# Reading a phosphatase interface through minibinder mutations

The starting design is a helical minibinder of 70 residues that lays its first and third helices against a protein-serine/threonine phosphatase from Rhabditida. All structures and outcomes described here come from computation, and none has been measured in an experiment.

Target sequence: MSRIGVFGQISEITNHLFLSGAGCLKPEKIRQKQIVFIVNATTEEPNSYIQGVEYMKVRIDDHPFARIQDYFDQVADKIKAVKDRGGRTLVHCMAGVSRSASLVMIYLVKHERMTLRQAYHFVRSARPVIRPNVGFWKQMVDYEKRFRGE

Starting binder sequence: DLEEEINEMKEILLDDDVEDEEEREEARANMDAAIEEILAEAALLPTPEERYRYANDKFYEALDEIEASQ

The predicted pose of the binder on its target:
């Protein structure tokens, strides 16, 4: 077992959806989990371009005023499309606690019929270190209101 | 506005699944008191960014303390 603990692990959120920080993207790990799509939710970390893996770069800082909401539908819909063709997705940022966690939670809200509260607890049960920043919480709450008819 | 946003976080993050009504009410009262103090302290900081980052960090600290006491 790694001494890095949960920060250094790829967390399995569902059987097709994974969440991590940037340091976990070794080709052998990605191949072992049969991940075919990676969302890189950072401005600071370049895509690793692992062979056979499709990438989406979400250029967002972990900052309360950063507009993560502009990526919610795009990311959630791509994760769904990958799932529908039998593929698996990894969503990562630097530490896997805020940017990537928020994008995963919104996917669960939009496509797995969870409330935002349910999505948070579901993701936290698999990755206890998630801590979306307050600005991302505001944007996620507003998204849920619009999506669910407020 | 930071106060509205922090309170929205509370409504989502504070665990209402605790069966004991007195324990639930105590946790909410403790969190409300913590938020009041956090907002007062944040207001002393000069920029909105500093206020948001402070409140964010202190909110999660308070939440951790409440959860540890349950």
């Amino acid at each position: 077992m790694s001494r890095i603990g949960v920060f250094g692990q790829i967390s399995e959120i569902t059987n097709h959806l994974f969440l991590s920080g940037a340091g976990c993207l070794k080709p052998e790990k990605i191949r072992q989990k049969q991940i075919v799509f990676i969302v890189n939710a950072t401005t600071e970390e370049p895509n690793s371009y692992i062979q056979g893996v499709e990438y989406m770069k979400v250029r967002i800082d972990d900052h309360p005023f950063a507009r993560i909401q502009d990526y919610f539908d795009q990311v959630a819909d791509k994760i769904k499309a990958v799932k529908d063709r039998g593929g698996r997705t990894l969503v990562h940022c630097m530490a896997g606690v805020s940017r990537s966690a928020s994008l995963v939670m919104i996917y669960l809200v939009k496509h797995e019929r969870m409330t935002l509260r349910q999505a948070y607890h579901f993701v936290r049960s698999a990755r206890p270190v998630i801590r979306p920043n307050v600005g991302f919480w505001k944007q996620m709450v507003d998204y849920e209101k619009r999506f669910r008819g407020e | 506005d930071l106060e509205e946003e922090i309170n929205e976080m509370k409504e989502i993050l504070l665990d209402d699944d605790v069966e004991d009504e007195e324990e639930r009410e105590e946790a909410r009262a403790n969190m409300d008191a913590a938020i009041e103090e956090i907002l007062a302290e944040a207001a002393l900081l000069p920029t909105p960014e500093e206020r948001y980052r402070y409140a964010n960090d202190k909110f999660y600290e308070a939440l951790d303390e409440i959860e540890a006491s349950q």

On binder helix 1, Met9, Ile12 and Leu13 gather around target Trp137, while Glu8 pairs with target Lys145 and the backbone hydrogen-bonds to target Arg117. Helix 3 runs from the target's His63–Phe65 loop, past its Val134, to its Arg124.

Every mutation is in the binder. Each variant is built on and compared with the reference, the best design so far, which at first is the starting design.

## 1. L13A and L14V

Q: What happens when two neighbouring leucines in helix 1 shrink, through L13A and L14V?

A: Predicted binding is weaker, and both are discarded. Leu13 touches target Tyr120 and Trp137, whereas alanine reaches only Tyr120. Position 14 loses its backbone hydrogen bond to target Arg117, and binder Asn56 stops packing against target Val134, though binder Ile12 gains a backbone bond to target His121. Poorer coverage of the tryptophan is a plausible cause, but either mutation could be responsible.

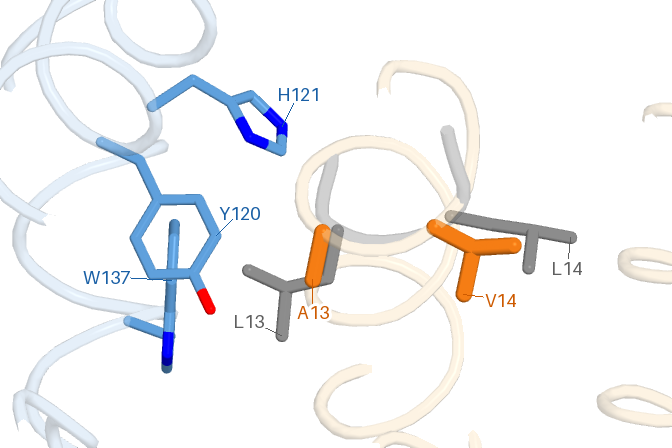
L13A and L14V near target Tyr120, His121 and Trp137, with old side chains in gray, new ones in orange and target residues in blue. Each close-up shows one of several predicted models, with close polar atoms joined by dashes; the description keeps to bonds found in a majority of the models.

## 2. E5M and L13F

Q: How does helix 1 respond to the pair E5M and L13F?

A: Computed binding goes down sharply. Met5 keeps the contact with target Lys138 and adds Val134 and Gly135, while Phe13 meets the same two aromatics as leucine. However, binder Glu8 now lies near the like-charged target Asp142, and binder Pro48 and Tyr52 lose target Phe65 and Val134, respectively. The new side chains may shift how the whole binder sits.

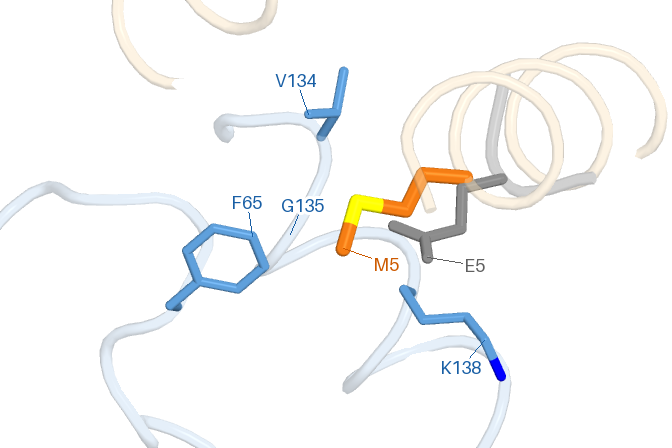
E5M shown with target Phe65, Val134, Gly135 and Lys138.

## 3. P48F

Q: What does P48F do at the start of helix 3?

A: The variant is inferior by the score. Both proline and phenylalanine rest against target Phe65, so the contacts do not explain the drop. Proline often suits the first turn of a helix, and that may matter more here than a second aromatic ring.

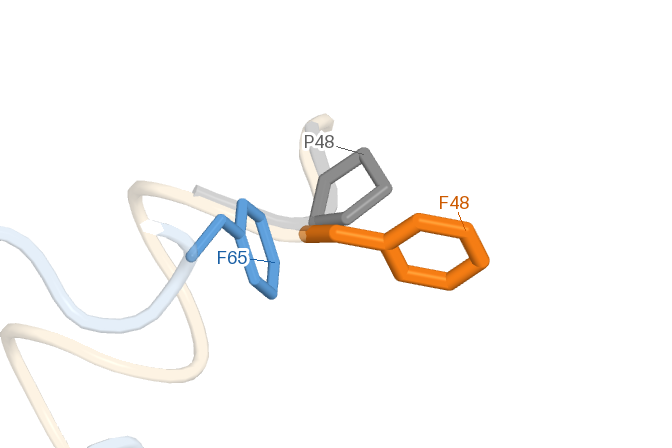
P48F beside target Phe65.

## 4. M9L and L14Y

Q: Where do M9L and L14Y, both in helix 1, take the design?

A: Predicted binding is much weaker. Met9 spans target Val134 and Trp137, but the branched leucine retains only Trp137. Tyr14 merely grazes target Arg117, without the former backbone hydrogen bond. Methionine's reach may be valuable, although the pair cannot separate the two effects.

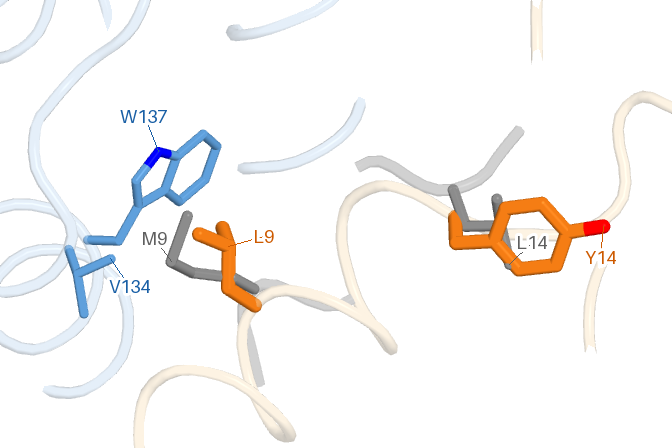
M9L and L14Y with target Val134 and Trp137.

## 5. N56Q

Q: What follows when N56Q lengthens a side chain in helix 3 by one carbon?

A: Computed binding is essentially unchanged, so the reference keeps asparagine. Either amide packs against target Asn133 and Val134 and hydrogen-bonds to the Val134 backbone. The site appears to accept the extra length when that bond survives.

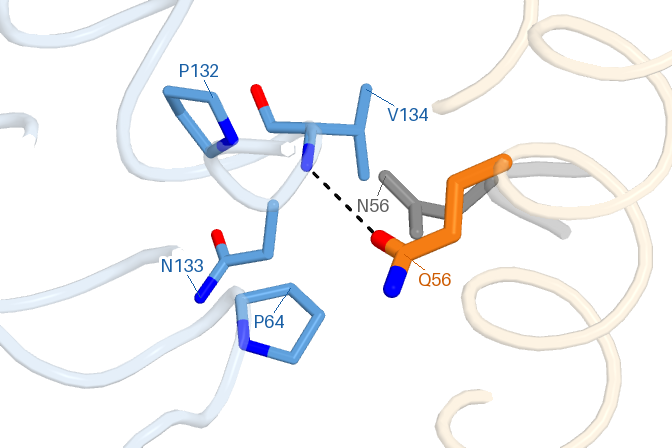
N56Q among target Pro64, Pro132, Asn133 and Val134.

## 6. L13M and R53Q

Q: How does the design fare with L13M in helix 1 and R53Q in helix 3?

A: Predicted binding is stronger, and this variant becomes the reference. Met13 keeps target Tyr120 and Trp137, while Gln53 only brushes the target Pro64 that arginine lay against. Binder Ile12 gains a backbone hydrogen bond to target His121, and binder Asp64 forms a salt bridge with target Arg3.

Flexible methionine may fit the aromatics better, and removing a positive charge may suit this arginine-rich target surface. Neither mutation is tested alone, so the credit belongs to the pair.

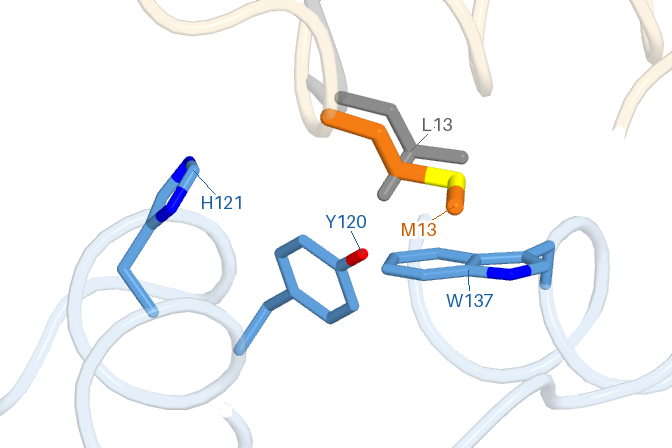
L13M next to target Tyr120, His121 and Trp137.

## 7. L44K

Q: What is the effect of putting a charge into helix 2 with L44K?

A: The variant is about level by the score, and Leu44 stays. Neither residue makes lasting contact with the target, which probably explains why so different a side chain is tolerated.

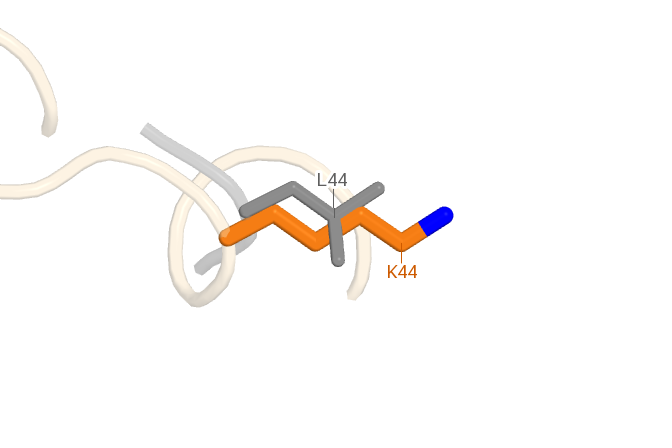
L44K, with no target residue close enough to draw.

## 8. D17P

Q: What comes of D17P, in the loop after helix 1?

A: Computed binding goes up, and Pro17 joins the reference. Neither aspartate nor proline holds a steady target contact, and binder Ile12 and Leu14 actually lose their backbone hydrogen bonds to target Arg117. The contacts therefore offer no explanation. Proline restricts backbone rotation, so it may hold the loop in a useful shape.

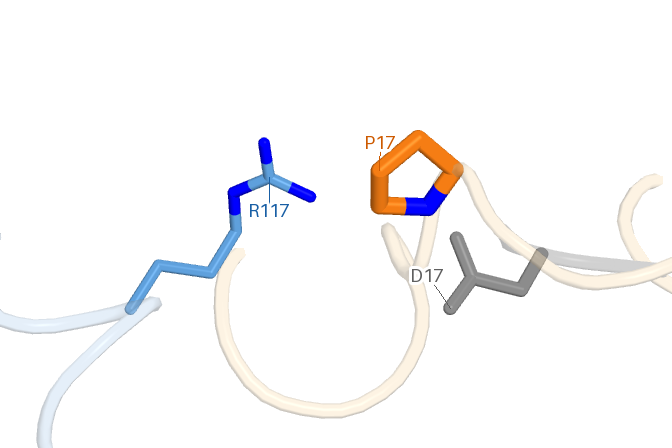
D17P shown with target Arg117.

## 9. Y52L and E67Y

Q: What if helix 3 gives up one tyrosine and acquires another, through Y52L and E67Y?

A: The result is far inferior by the score. Leu52 still touches target Pro64, Phe65 and Val134, but Tyr67 only leans on target Arg124, where glutamate made a salt bridge. Binder Asp64 also loses a bridge to target Arg131, and binder Pro48 leaves target Phe65. Backbone bonds gained from binder Glu11 and Ile12 to target Arg117 do not compensate. Both the lost charge pairs and the smaller side chain at 52 may contribute.

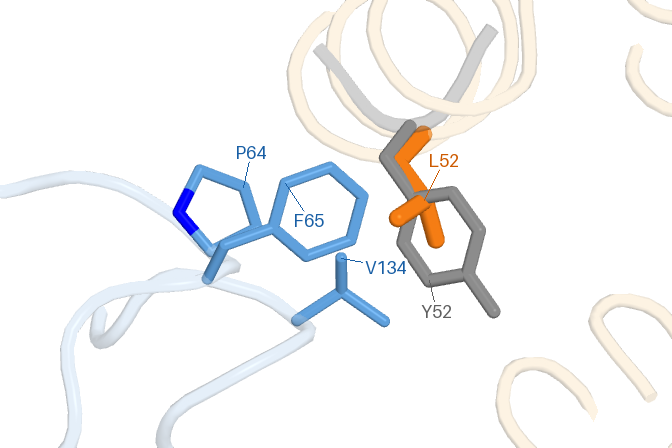
Y52L facing target Pro64, Phe65 and Val134.

## 10. Y60Q

Q: How does glutamine compare with tyrosine in helix 3, in the mutation Y60Q?

A: Predicted binding is weaker. Tyr60 packs against target Arg131 and Pro132 and hydrogen-bonds to both the Pro132 backbone and Trp137. Glutamine keeps the backbone bond and the Arg131 contact, even adding a bond to that arginine, but loses the Pro132 packing and the link to Trp137.

Binder Tyr52 also parts from target Val134, while the binder loop gains contacts with target His121 and Arg124. Tyrosine's combination of a broad ring and a hydroxyl seems to be worth more than these additions.

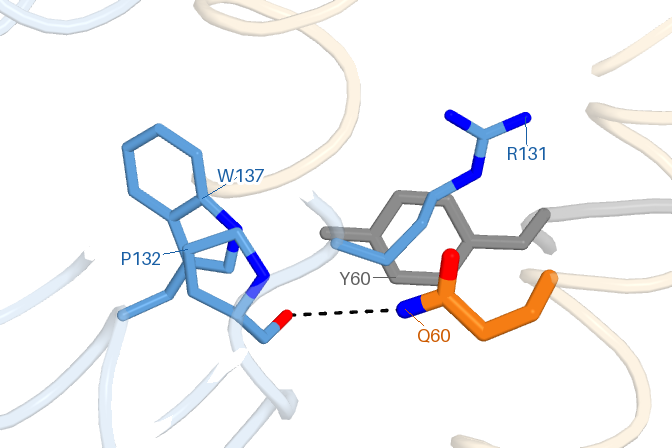
Y60Q with target Arg131, Pro132 and Trp137.

## 11. P17Q

Q: Returning to the loop, what does P17Q do?

A: Computed binding goes down steeply. Glutamine has no steady target contact either, and the only gain is a backbone hydrogen bond from binder Glu11 to target Arg117. Proline now outperforms both a charged and a neutral residue here, supporting the inference that loop shape matters.

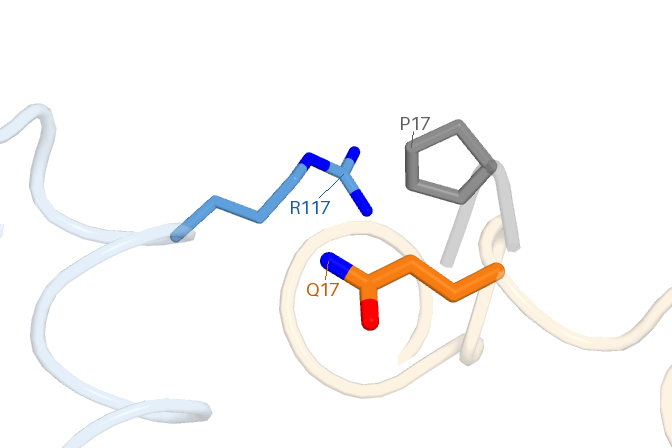
P17Q shown with target Arg117.

## 12. L2Y and D16E

Q: What happens with L2Y near the N-terminus and D16E in the loop?

A: Predicted binding is far weaker. Tyr2 gives up leucine's faint touch on target Val134. Glu16 packs against target His121, which aspartate hardly reaches, and adds a salt bridge to target Arg124. The contacts look favorable on balance, so they leave this large drop unexplained.

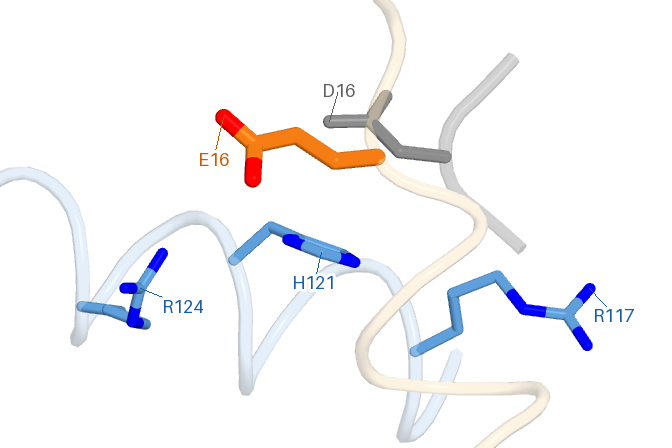
D16E near target Arg117, His121 and Arg124.

## 13. E67A

Q: What does E67A do near the end of helix 3?

A: The variant is inferior by the score. Alanine cannot form glutamate's salt bridge with target Arg124 and makes no steady contact in its place. This single mutation points to the value of the charge pair, in agreement with the earlier variant containing E67Y.

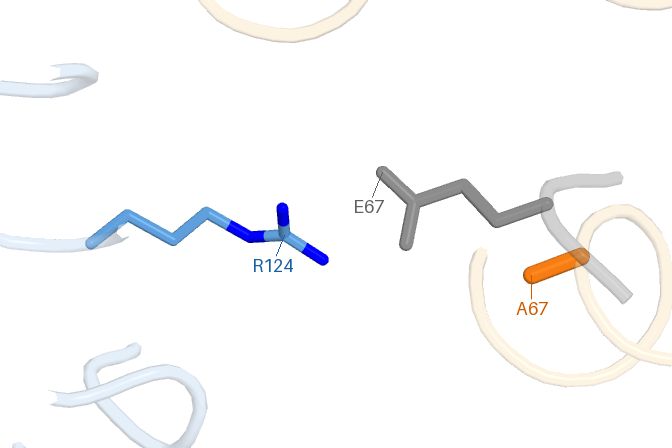
E67A opposite target Arg124.

## 14. N56H

Q: How does a ring fare at position 56, with N56H?

A: Computed binding goes down a long way. Histidine touches target Arg131 and Asn133 but loses both the packing and the backbone hydrogen bond at target Val134. Binder Tyr60 also stops packing against target Pro132. Since glutamine is tolerated, the likely requirement is an amide that can point at the backbone, which the stiffer ring fails to mimic.

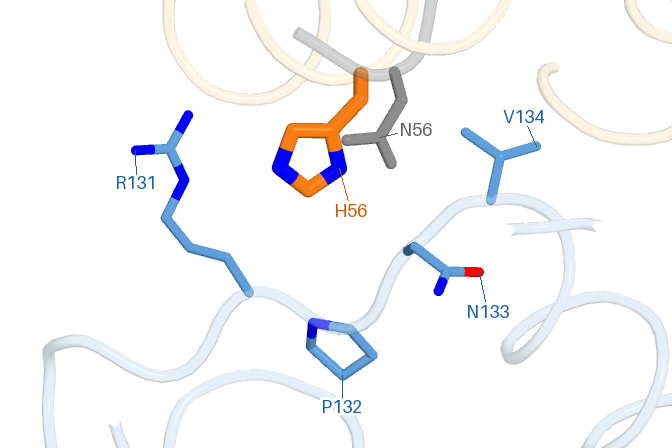
N56H among target Arg131, Pro132, Asn133 and Val134.

## 15. E26Q

Q: What follows when E26Q removes a charge from helix 2?

A: Predicted binding holds about steady, and the reference keeps Glu26. Neither side chain engages the target consistently, so this charge seems to matter little.

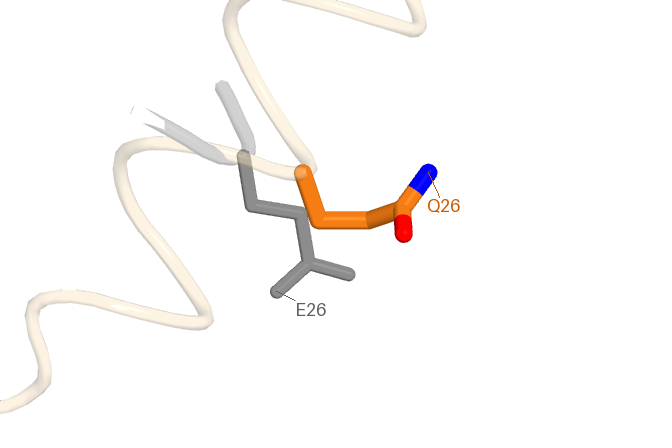
E26Q, with no target residue near enough to show.

## 16. E5D and V18Q

Q: What do E5D in helix 1 and V18Q in the loop do together?

A: The variant is superior by the score, and both mutations enter the reference. Asp5 lies against target Lys138 just as glutamate does, keeping a negative charge near the lysine. Position 18 has no steady target contact before or after. A polar residue may suit the loop better than valine, but the contacts neither explain the gain nor assign it to one mutation.

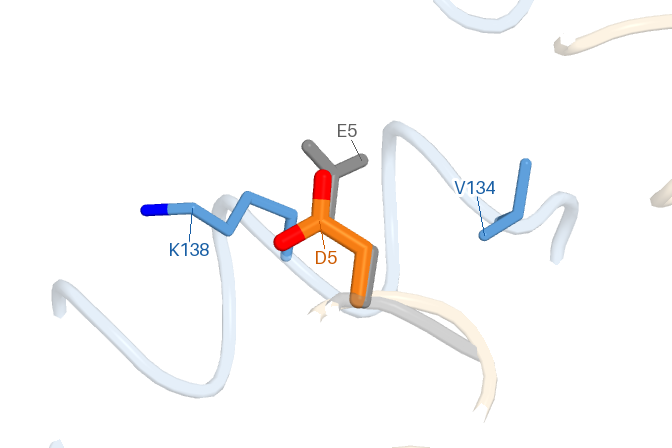
E5D beside target Val134 and Lys138.

## 17. D16Q and Y52V

Q: How does the design respond to D16Q in the loop and Y52V in helix 3?

A: Predicted binding is much weaker, and both are discarded. Gln16 adds a hydrogen bond to the existing contact with target His121. Val52 keeps target Pro64 and Phe65 but no longer reaches Val134, and binder Pro48 loses target Phe65. In helix 1, Ile6 picks up target Val134, while Ile12 trades target Leu116 for Tyr120.

Valine is small and poorly suited to helices, so it may unsettle the fit. Both replacements of Tyr52 accompany large drops, though each comes with a second mutation.

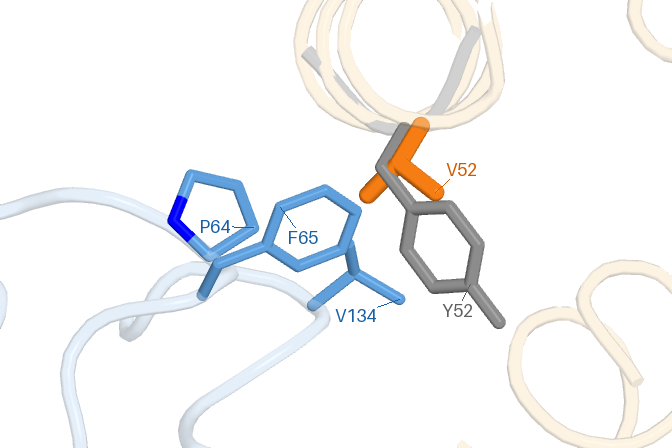
Y52V facing target Pro64, Phe65 and Val134.

## What this target wants from a binder

The best design overall is variant 16, which carries E5D, L13M, D17P, V18Q and R53Q. Its predicted binding is far stronger than that of the starting design, and its interface is modelled with confidence.

Final binder sequence: DLEEDINEMKEIMLDDPQEDEEEREEARANMDAAIEEILAEAALLPTPEERYQYANDKFYEALDEIEASQ

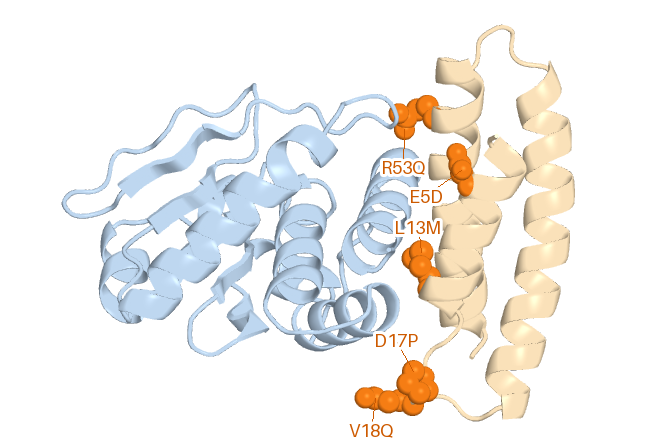
The whole final complex, with the target in pale blue, the binder in pale orange and the side chains that differ from the start as orange spheres.

On helix 1, the predictions favor hydrophobic side chains around target Trp137: Met9 also reaches target Val134, Ile12 reaches Leu116 and Arg117, and Met13 reaches Tyr120. The evidence for both methionines comes from paired mutations. In the following loop, proline is preferred at 17, apparently for its shape.

On helix 3, they favor Pro48 and Tyr52 against the target's Pro64 and Phe65, an amide at 56 to bond with the target Val134 backbone, and tyrosine at 60 to link target Pro132 and Trp137.

Acidic residues complement the target's positive surface. Binder Asp5 sits by Lys138, Glu8 pairs with Lys145, Asp15 with Arg117, Asp64 with Arg3 and Arg131, and Glu67 with Arg3 and Arg124. Of these, only Glu67 is tested alone.

The predictions argue against phenylalanine at 48, histidine at 56, glutamine at 17 or 60, and removing the charge at 67. Less certainly, they argue against shrinking residue 13 or 52. Helix 2 tolerates the changes tried at 26 and 44. Extra contacts alone are a poor guide, since several variants add them while computed binding goes down.